The target is a HipA N-terminal subdomain 1 domain-containing protein from Gammaproteobacteria.

Target sequence: MEKLRVALNGTVVGTLEKHAGGAMSFVYQEEWLAQAGARAISLSLPLQPEPFRGDMVYNFFDNLLPDSELIRSRIQARFRTTTKQPFDLLASIGSDCVGAIQLYPEHAEEVPVKLK

Starting binder sequence: SKLFDRFYIRAMYKLEDKGLPLEEKKKLIAEYKKNLPGFSEEERKEFLEMAQDILDLAEEEENN

Backbone model:
């Protein structure tokens, strides 16, 4: 079972998990939900303690990747990712995503405070 | 190298932005080329091939 930590503006807010069969789920960290001023990562993924599954998770994380299939193929080849599914590509490049969201392997020793 | 990987991916995201006009993509690539002497020949080649693919795709979109 594979996991990536999800950060919003340098703060870890939750976990993206890939299950057997390749389905993804996302869950907000309890510590984030408890913060005054906590924000959702998307209108389609509102703050809640229960995990999200299905197309809303897939679509949100797929949108963090380049649109072009040709460019996704270059990423796969350069970083030797297992598949071109969003989880697998983001495991390799998610820490360098431009914008508010970055992803890190669960066992990374630290998450950079500033991600831009 | 990890320094190159970060450079490559960040440049890719900037260049693939559909809001960036083709001529601005060309200018941005020229600026990134100033960083290339610090990387290996293989790394420079990989960057230039990726950048050219993005330019080719952007030219196709302008012609359609």
């Amino acid at each position: 079972m594979e996991k990536l930590r999800v950060a919003l503006n340098g703060t870890v807010v939750g976990t993206l998990e890939k299950h057997a069969g390749g389905a993804m789920s996302f869950v907000y960290q309890e510590e984030w939900l408890a913060q005054a001023g906590a924000r959702a990562i998307s209108l389609s993924l509102p703050l809640q303690p229960e995990p999200f599954r299905g197309d809303m998770v897939y679509n949100f994380f797929d949108n963090l990747l380049p649109d072009s299939e040709l460019i996704r193929s270059r990423i796969q080849a350069r970083f030797r990712t297992t598949t071109k599914q969003p989880f697998d590509l983001l495991a390799s490049i998610g820490s360098d995503c431009v914008g508010a969201i970055q992803l890190y392997p669960e066992h990374a020793e630290e998450v950079p405070v500033k991600l831009k | 190298s990890k320094l190159f990987d970060r450079f490559y991916i960040r440049a890719m995201y900037k260049l693939e932005d559909k809001g960036l006009p083709l001529e601005e993509k060309k200018k941005l690539i020229a600026e990134y080329k100033k960083n290339l002497p610090g990387f290996s020949e293989e790394e420079r080649k990989e960057f230039l091939e990726m950048a050219q693919d993005i330019l080719d795709l952007a030219e196709e979109e302008e012609n359609n």

Every structure and every effect on binding below is computed, a judgement drawn from a predicted model of the interface rather than a measurement.

Q: With the starting binder as the reference, a mutant changes tyrosine 8 to leucine and methionine 12 to serine, both in its first helix. Tyr8 rests against the target's Arg78, and Met12 against the target's Pro66, Ile71 and Ile75. What happens?

A: Predicted binding is much weaker, so the reference stays. Leu8 only grazes the target's Arg78, and Ser12 hardly reaches Pro66 and Ile71. Both side chains are smaller and probably leave hydrophobic surface uncovered, though their effects cannot be separated.

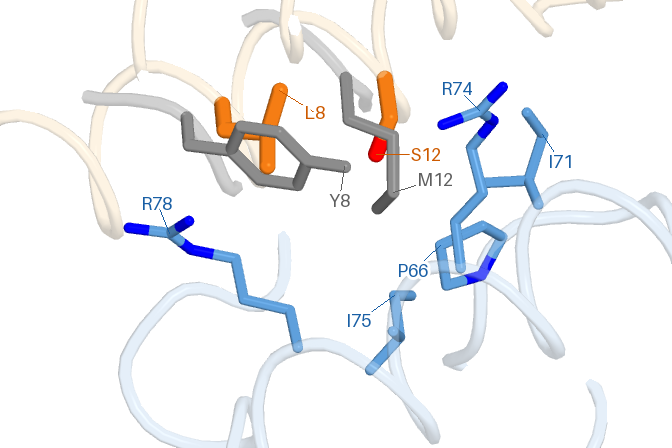
Tyrosine 8 to leucine and methionine 12 to serine near the target's Pro66, Ile71 and Arg78, with old side chains gray, new ones orange and target residues blue. Here and below, any dashes link polar atoms that lie close in one sampled model; only those that persist from model to model count as bonds in the text.

Q: What about methionine 12 to valine, glutamate 16 to serine and aspartate 53 to tyrosine? Met12 covers the target's Pro66, Ile71 and Ile75, while Glu16 touches Pro66 and hydrogen-bonds to the backbone of Asp67 and Ser68. Asp53, in the binder's third helix, meets the target's Leu70 and forms a salt bridge with Arg74.

A: The predicted loss is large, and nothing is kept. Val12 and Ser16 only brush the target's Pro66 and Ile71. Tyr53 lies against Leu70 and Ile71, but the salt bridges to Arg74 from binder positions 49 and 53 both disappear. Shorter side chains and lost charge pairs may each contribute.

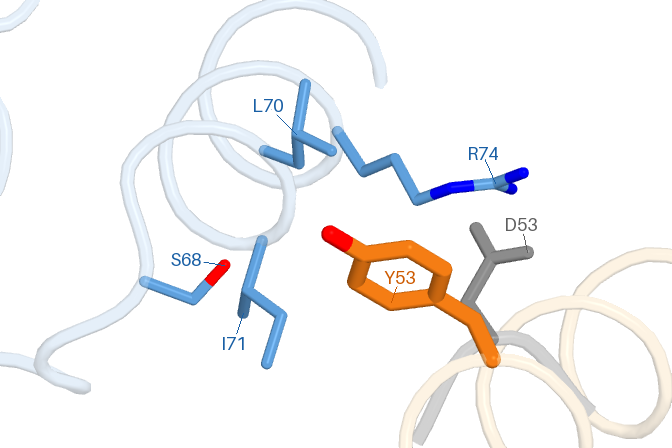
Aspartate 53 to tyrosine beside the target's Leu70, Ile71 and Arg74.

Q: The binder's Arg10 forms a salt bridge with the target's Asp96. Its Tyr13 hydrogen-bonds to the backbone of the target's Leu64 and nestles among Pro66, Ile93, Cys97 and Val98. How do arginine 10 to tryptophan and tyrosine 13 to arginine fare together?

A: Computed binding goes down, leaving the reference in place. Trp10 gives up the salt bridge and just skims the target's Lys116, while Arg13 makes only faint contact around the old tyrosine site. A charged group probably suits that largely nonpolar pocket poorly, but either substitution could be responsible.

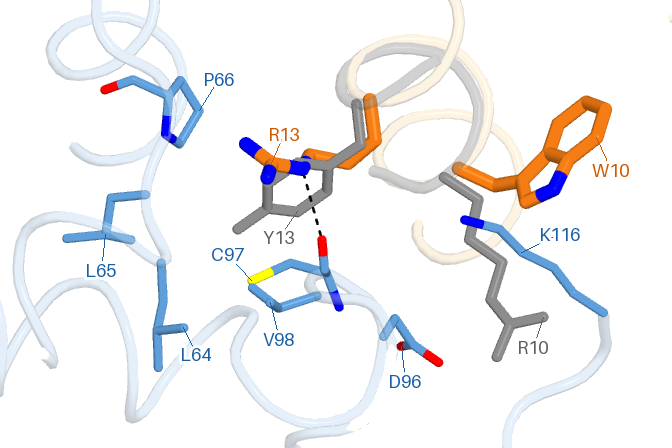
Arginine 10 to tryptophan and tyrosine 13 to arginine, with the target's Leu64, Pro66, Asp96, Val98 and Lys116.

Q: A mutant combines tyrosine 8 to tryptophan with alanine 30 to glutamate. Tyr8 leans on the target's Arg78, and Ala30, in the binder's second helix, has no lasting contact with the target. Which way does the prediction move?

A: Predicted affinity rises, and this mutant becomes the reference with both substitutions. Trp8 spreads across the target's Arg74, Ile75 and Phe79, while the binder's Met12 lets go of Ile75. Glu30 stays out of the interface. The broad indole ring, covering more of the target's helix, is the likelier cause, although it is not tested alone.

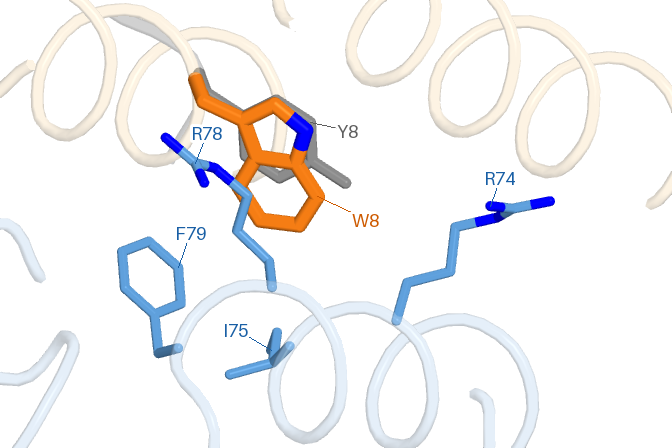
Tyrosine 8 to tryptophan against the target's Arg74, Ile75, Arg78 and Phe79.

Q: In this reference, the binder's Tyr13 bonds to the backbone of the target's Leu64 and contacts Ile93, Cys97 and Val98. What does tyrosine 13 to histidine do by itself?

A: Predicted affinity falls sharply, and tyrosine stays. His13 still touches the target's Cys97 and Val98 but loses Ile93 and the hydrogen bond to Leu64. The smaller, more polar ring seems unable to fill the pocket and reach the backbone as tyrosine does.

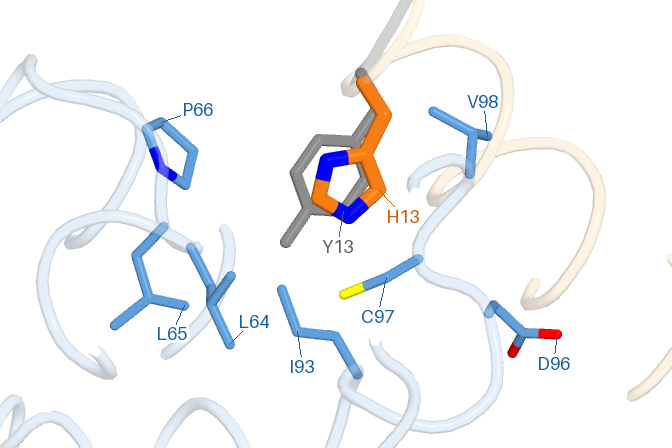
Tyrosine 13 to histidine among the target's Leu64, Ile93, Cys97 and Val98.

Q: Suppose the substitutions are tyrosine 13 to threonine and isoleucine 54 to valine. Tyr13 occupies the target pocket by Leu64, and Ile54, in the binder's third helix, sits against the target's Ile71. What follows?

A: Computed binding goes down steeply, and the mutant is dropped. Thr13 retains only the target's Cys97, and Val54 scarcely meets Ile71. Threonine has a hydroxyl, but presumably on too short a side chain to reach Leu64. Trimming position 54 may add to the cost.

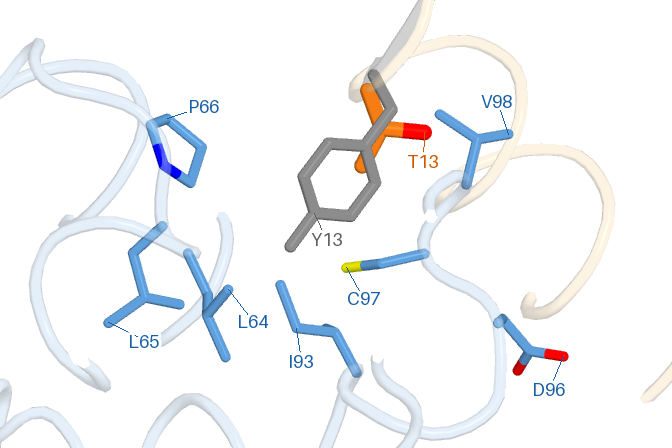
Tyrosine 13 to threonine near the target's Leu64, Ile93, Cys97 and Val98.

Q: Consider aspartate 5 to glutamate, tyrosine 13 to tryptophan and methionine 50 to glutamine. Asp5 pairs with the target's Arg78 and touches Phe79, Tyr13 bonds to the target's Leu64, and Met50 lightly brushes the target's Ile71 and Arg74. What is the result?

A: It is a large predicted loss, and the reference is unchanged. The binder cannot be placed reliably, so its new contacts are unknown. Tryptophan may be the wrong shape for the tyrosine pocket, but that is a guess with three substitutions in play.

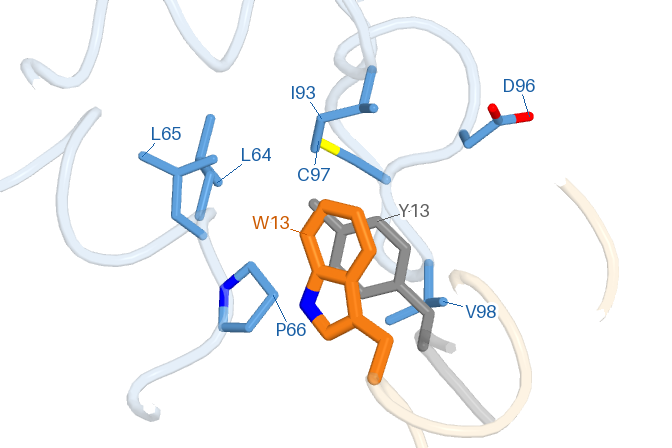
Tyrosine 13 to tryptophan, drawn with the target's Leu64, Pro66, Ile93 and Val98.

Q: Lys27, in the binder's second helix, makes no consistent contact with the target. What is the effect of lysine 27 to valine?

A: Predicted binding is essentially unchanged, and the substitution is not adopted. Val27 also stays clear of the target, which probably explains why losing the charge matters so little.

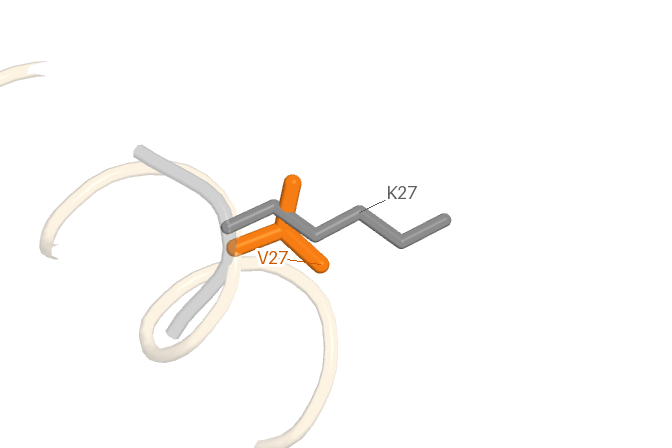
Lysine 27 to valine, with no target residue near enough to draw.

Q: The binder's Asp5 forms a salt bridge with the target's Arg78 and lies beside Phe79. How does aspartate 5 to isoleucine compare?

A: Predicted binding is far weaker, so aspartate remains. Ile5 keeps the contact with the target's Phe79 but cannot pair with Arg78, and the binder's Phe4 loses that arginine too. The charge pair appears to hold this end of the helix in a way that hydrophobic contact does not replace.

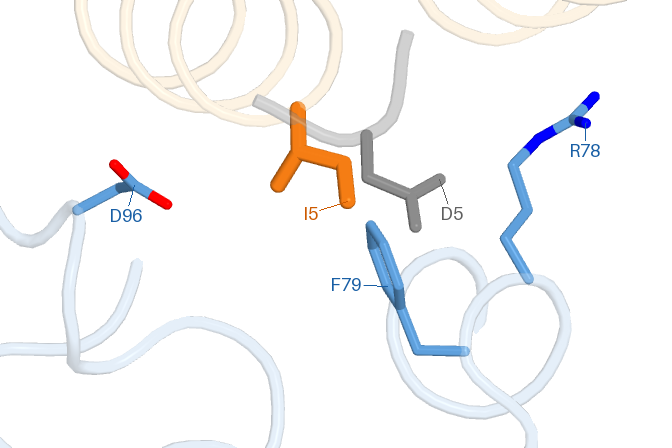
Aspartate 5 to isoleucine beside the target's Arg78 and Phe79.

Q: A mutant carries phenylalanine 4 to valine, isoleucine 54 to tyrosine and leucine 57 to serine. Phe4 rests on the target's Arg78, and Ile54 and Leu57 both contact the target's Ile71. How does it do?

A: Predicted affinity falls a long way, and none of the three is kept. No dependable binding geometry emerges. Two hydrophobic side chains shrink while a bulky ring may crowd the target's Ile71, but the contacts cannot show which matters.

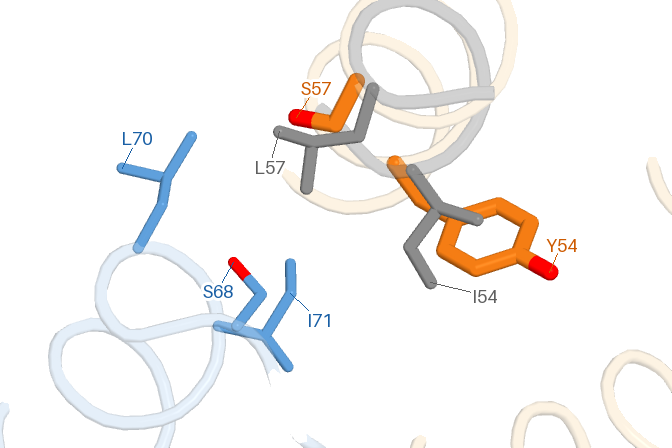
Isoleucine 54 to tyrosine and leucine 57 to serine, laid onto the reference's pose near the target's Ser68, Leu70 and Ile71.

Q: The binder's Met12 lies against the target's Pro66 and Ile71. What comes of methionine 12 to phenylalanine?

A: Computed binding goes down heavily, and the reference holds. The model no longer settles on a trustworthy arrangement of the two proteins. This substitution acts alone, so a plausible reading is that the space suits an aliphatic chain but is too tight for a wide, rigid ring.

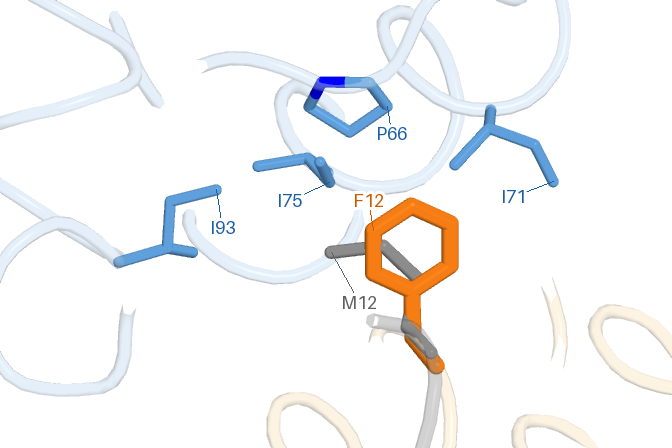
Methionine 12 to phenylalanine among the target's Pro66, Ile71, Ile75 and Ile93.

Q: Glu49, in the binder's third helix, makes a salt bridge with the target's Arg74. What does glutamate 49 to glycine do?

A: Predicted affinity stays about level, and glutamate is retained. Gly49 hydrogen-bonds to the target's Arg74 through its backbone. That bond may compensate, or the salt bridge may add little with the binder's Asp53 close to the same arginine.

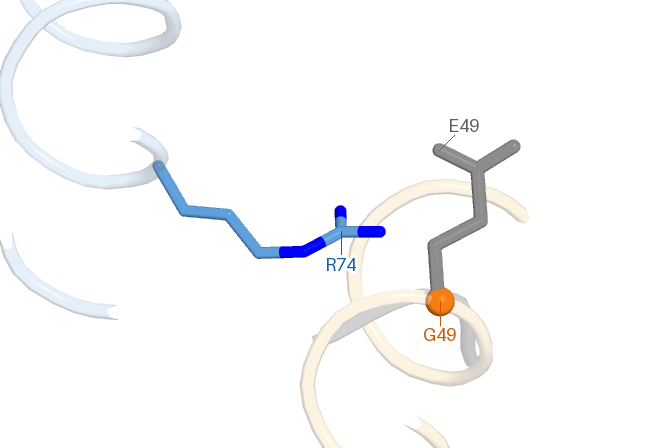
Glutamate 49 to glycine next to the target's Arg74.

Q: In the current reference, the binder's Glu16 rests against the target's Pro66 and Ile71. What happens with glutamate 16 to methionine?

A: There is a predicted gain, and Met16 enters the reference. It touches the same two target residues, and the binder's Trp8 picks up Arg78. Methionine offers similar reach without a charge, which probably suits this nonpolar patch and avoids repulsion from the target's nearby Asp67.

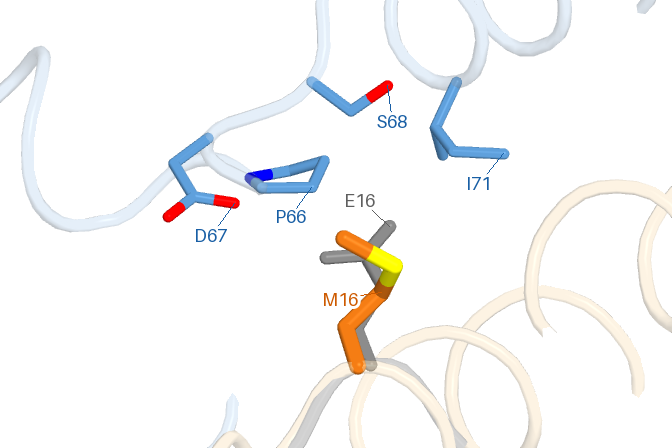
Glutamate 16 to methionine near the target's Pro66, Asp67, Ser68 and Ile71.

Q: Take tyrosine 13 to proline with isoleucine 54 to leucine. Tyr13 bonds to the target's Leu64 and contacts Ile93, Cys97 and Val98, while Ile54 meets the target's Ile71. Where does this mutant land?

A: Its predicted binding is much weaker, and it is set aside. Its position on the target is too uncertain for contacts to be read. Proline removes the ring and hydroxyl and tends to break helices, making it the likelier cause, though Leu54 is not tested separately.

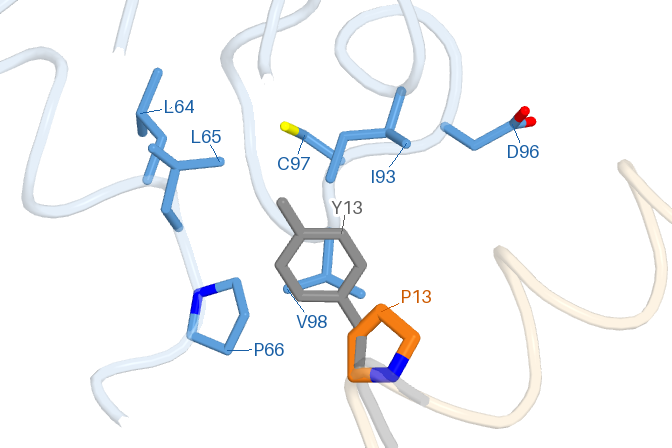
Tyrosine 13 to proline, laid onto the reference's pose by the target's Leu64, Ile93, Cys97 and Val98.

Q: What about methionine 12 to isoleucine, isoleucine 29 to valine and glutamate 60 to alanine? Met12 contacts the target's Pro66 and Ile71. Ile29 and Glu60, in the binder's second and third helices, have no stable target contact.

A: Computed binding goes up, and all three pass into the reference. Ile12 touches the same target pair, while Val29 and Ala60 remain outside the interface. The binder's Met16 leaves Pro66 and Ile71, and its Glu46 loses a salt bridge to Arg78, so the contacts do not explain the gain. Isoleucine may fit more snugly, being longer than valine and less bulky than phenylalanine, but its share is not isolated.

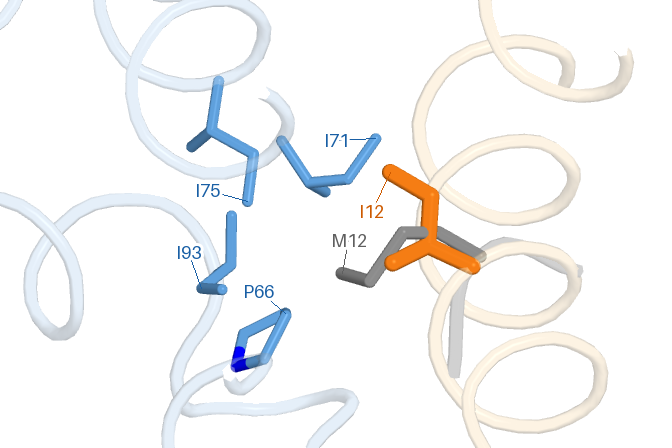
Methionine 12 to isoleucine among the target's Pro66, Ile71, Ile75 and Ile93.

Q: A mutant has phenylalanine 4 to leucine, tyrosine 13 to arginine and glutamate 49 to aspartate. Phe4 contacts the target's Arg78, and Glu49 pairs with the target's Arg74. Tyr13 bonds to the target's Leu64 and touches Pro66, Ile93, Asp96, Cys97 and Val98. What is the outcome?

A: Predicted affinity falls markedly, and the reference stands. Leu4 and Asp49 hardly reach their target arginines. Arg13 keeps the bond to Leu64 and the contact with Asp96 but loses the hydrophobic neighbours, and the binder's Ile12 slips off Pro66. This suggests the hydrogen bond is not enough without the ring, although the other substitutions may contribute.

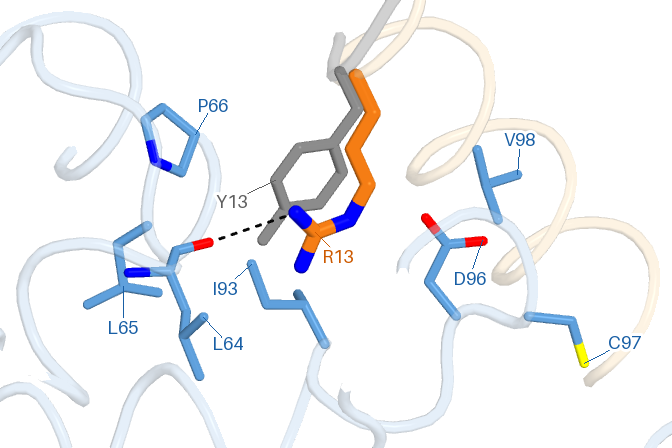
Tyrosine 13 to arginine with the target's Leu64, Pro66, Ile93, Asp96 and Val98.

The best design overall is that reference, which differs from the start at Trp8, Ile12, Met16, Val29, Glu30 and Ala60. Its predicted binding is far stronger than the starting binder's, and its interface is modelled with confidence.

Final binder sequence: SKLFDRFWIRAIYKLMDKGLPLEEKKKLVEEYKKNLPGFSEEERKEFLEMAQDILDLAEAEENN

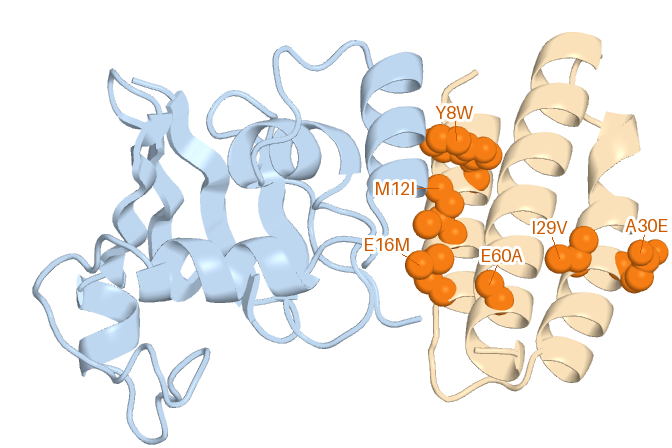
The whole final complex, with the target pale blue, the binder pale orange and the side chains that differ from the start as orange spheres.

The predictions favor a binder whose first helix lays well-fitted nonpolar side chains along this target. Position 13 wants tyrosine, filling the pocket at the target's Pro66, Ile93, Cys97 and Val98 while bonding to the Leu64 backbone. The best design has tryptophan at position 8, across the target's Arg74, Ile75, Arg78 and Phe79, and a medium aliphatic residue, isoleucine, at position 12 against Pro66 and Ile71. Position 16 prefers methionine to glutamate, and ends up beside the target's Asp67. The binder's Ile9 and Ile54 complete the hydrophobic face.

Around that face, the predictions favor keeping Asp5 paired with the target's Arg78. The binder's Arg10 and Asp53 also retain salt bridges, to Asp96 and Arg74 respectively, though neither is tested alone, while positions 27 and 49 each tolerate the single substitution tried there. The things to avoid are replacing Tyr13, putting a ring at position 12, swapping Asp5 for a hydrophobic residue and, less certainly, shrinking the side chains that cover the target's Pro66, Ile71 and Ile75.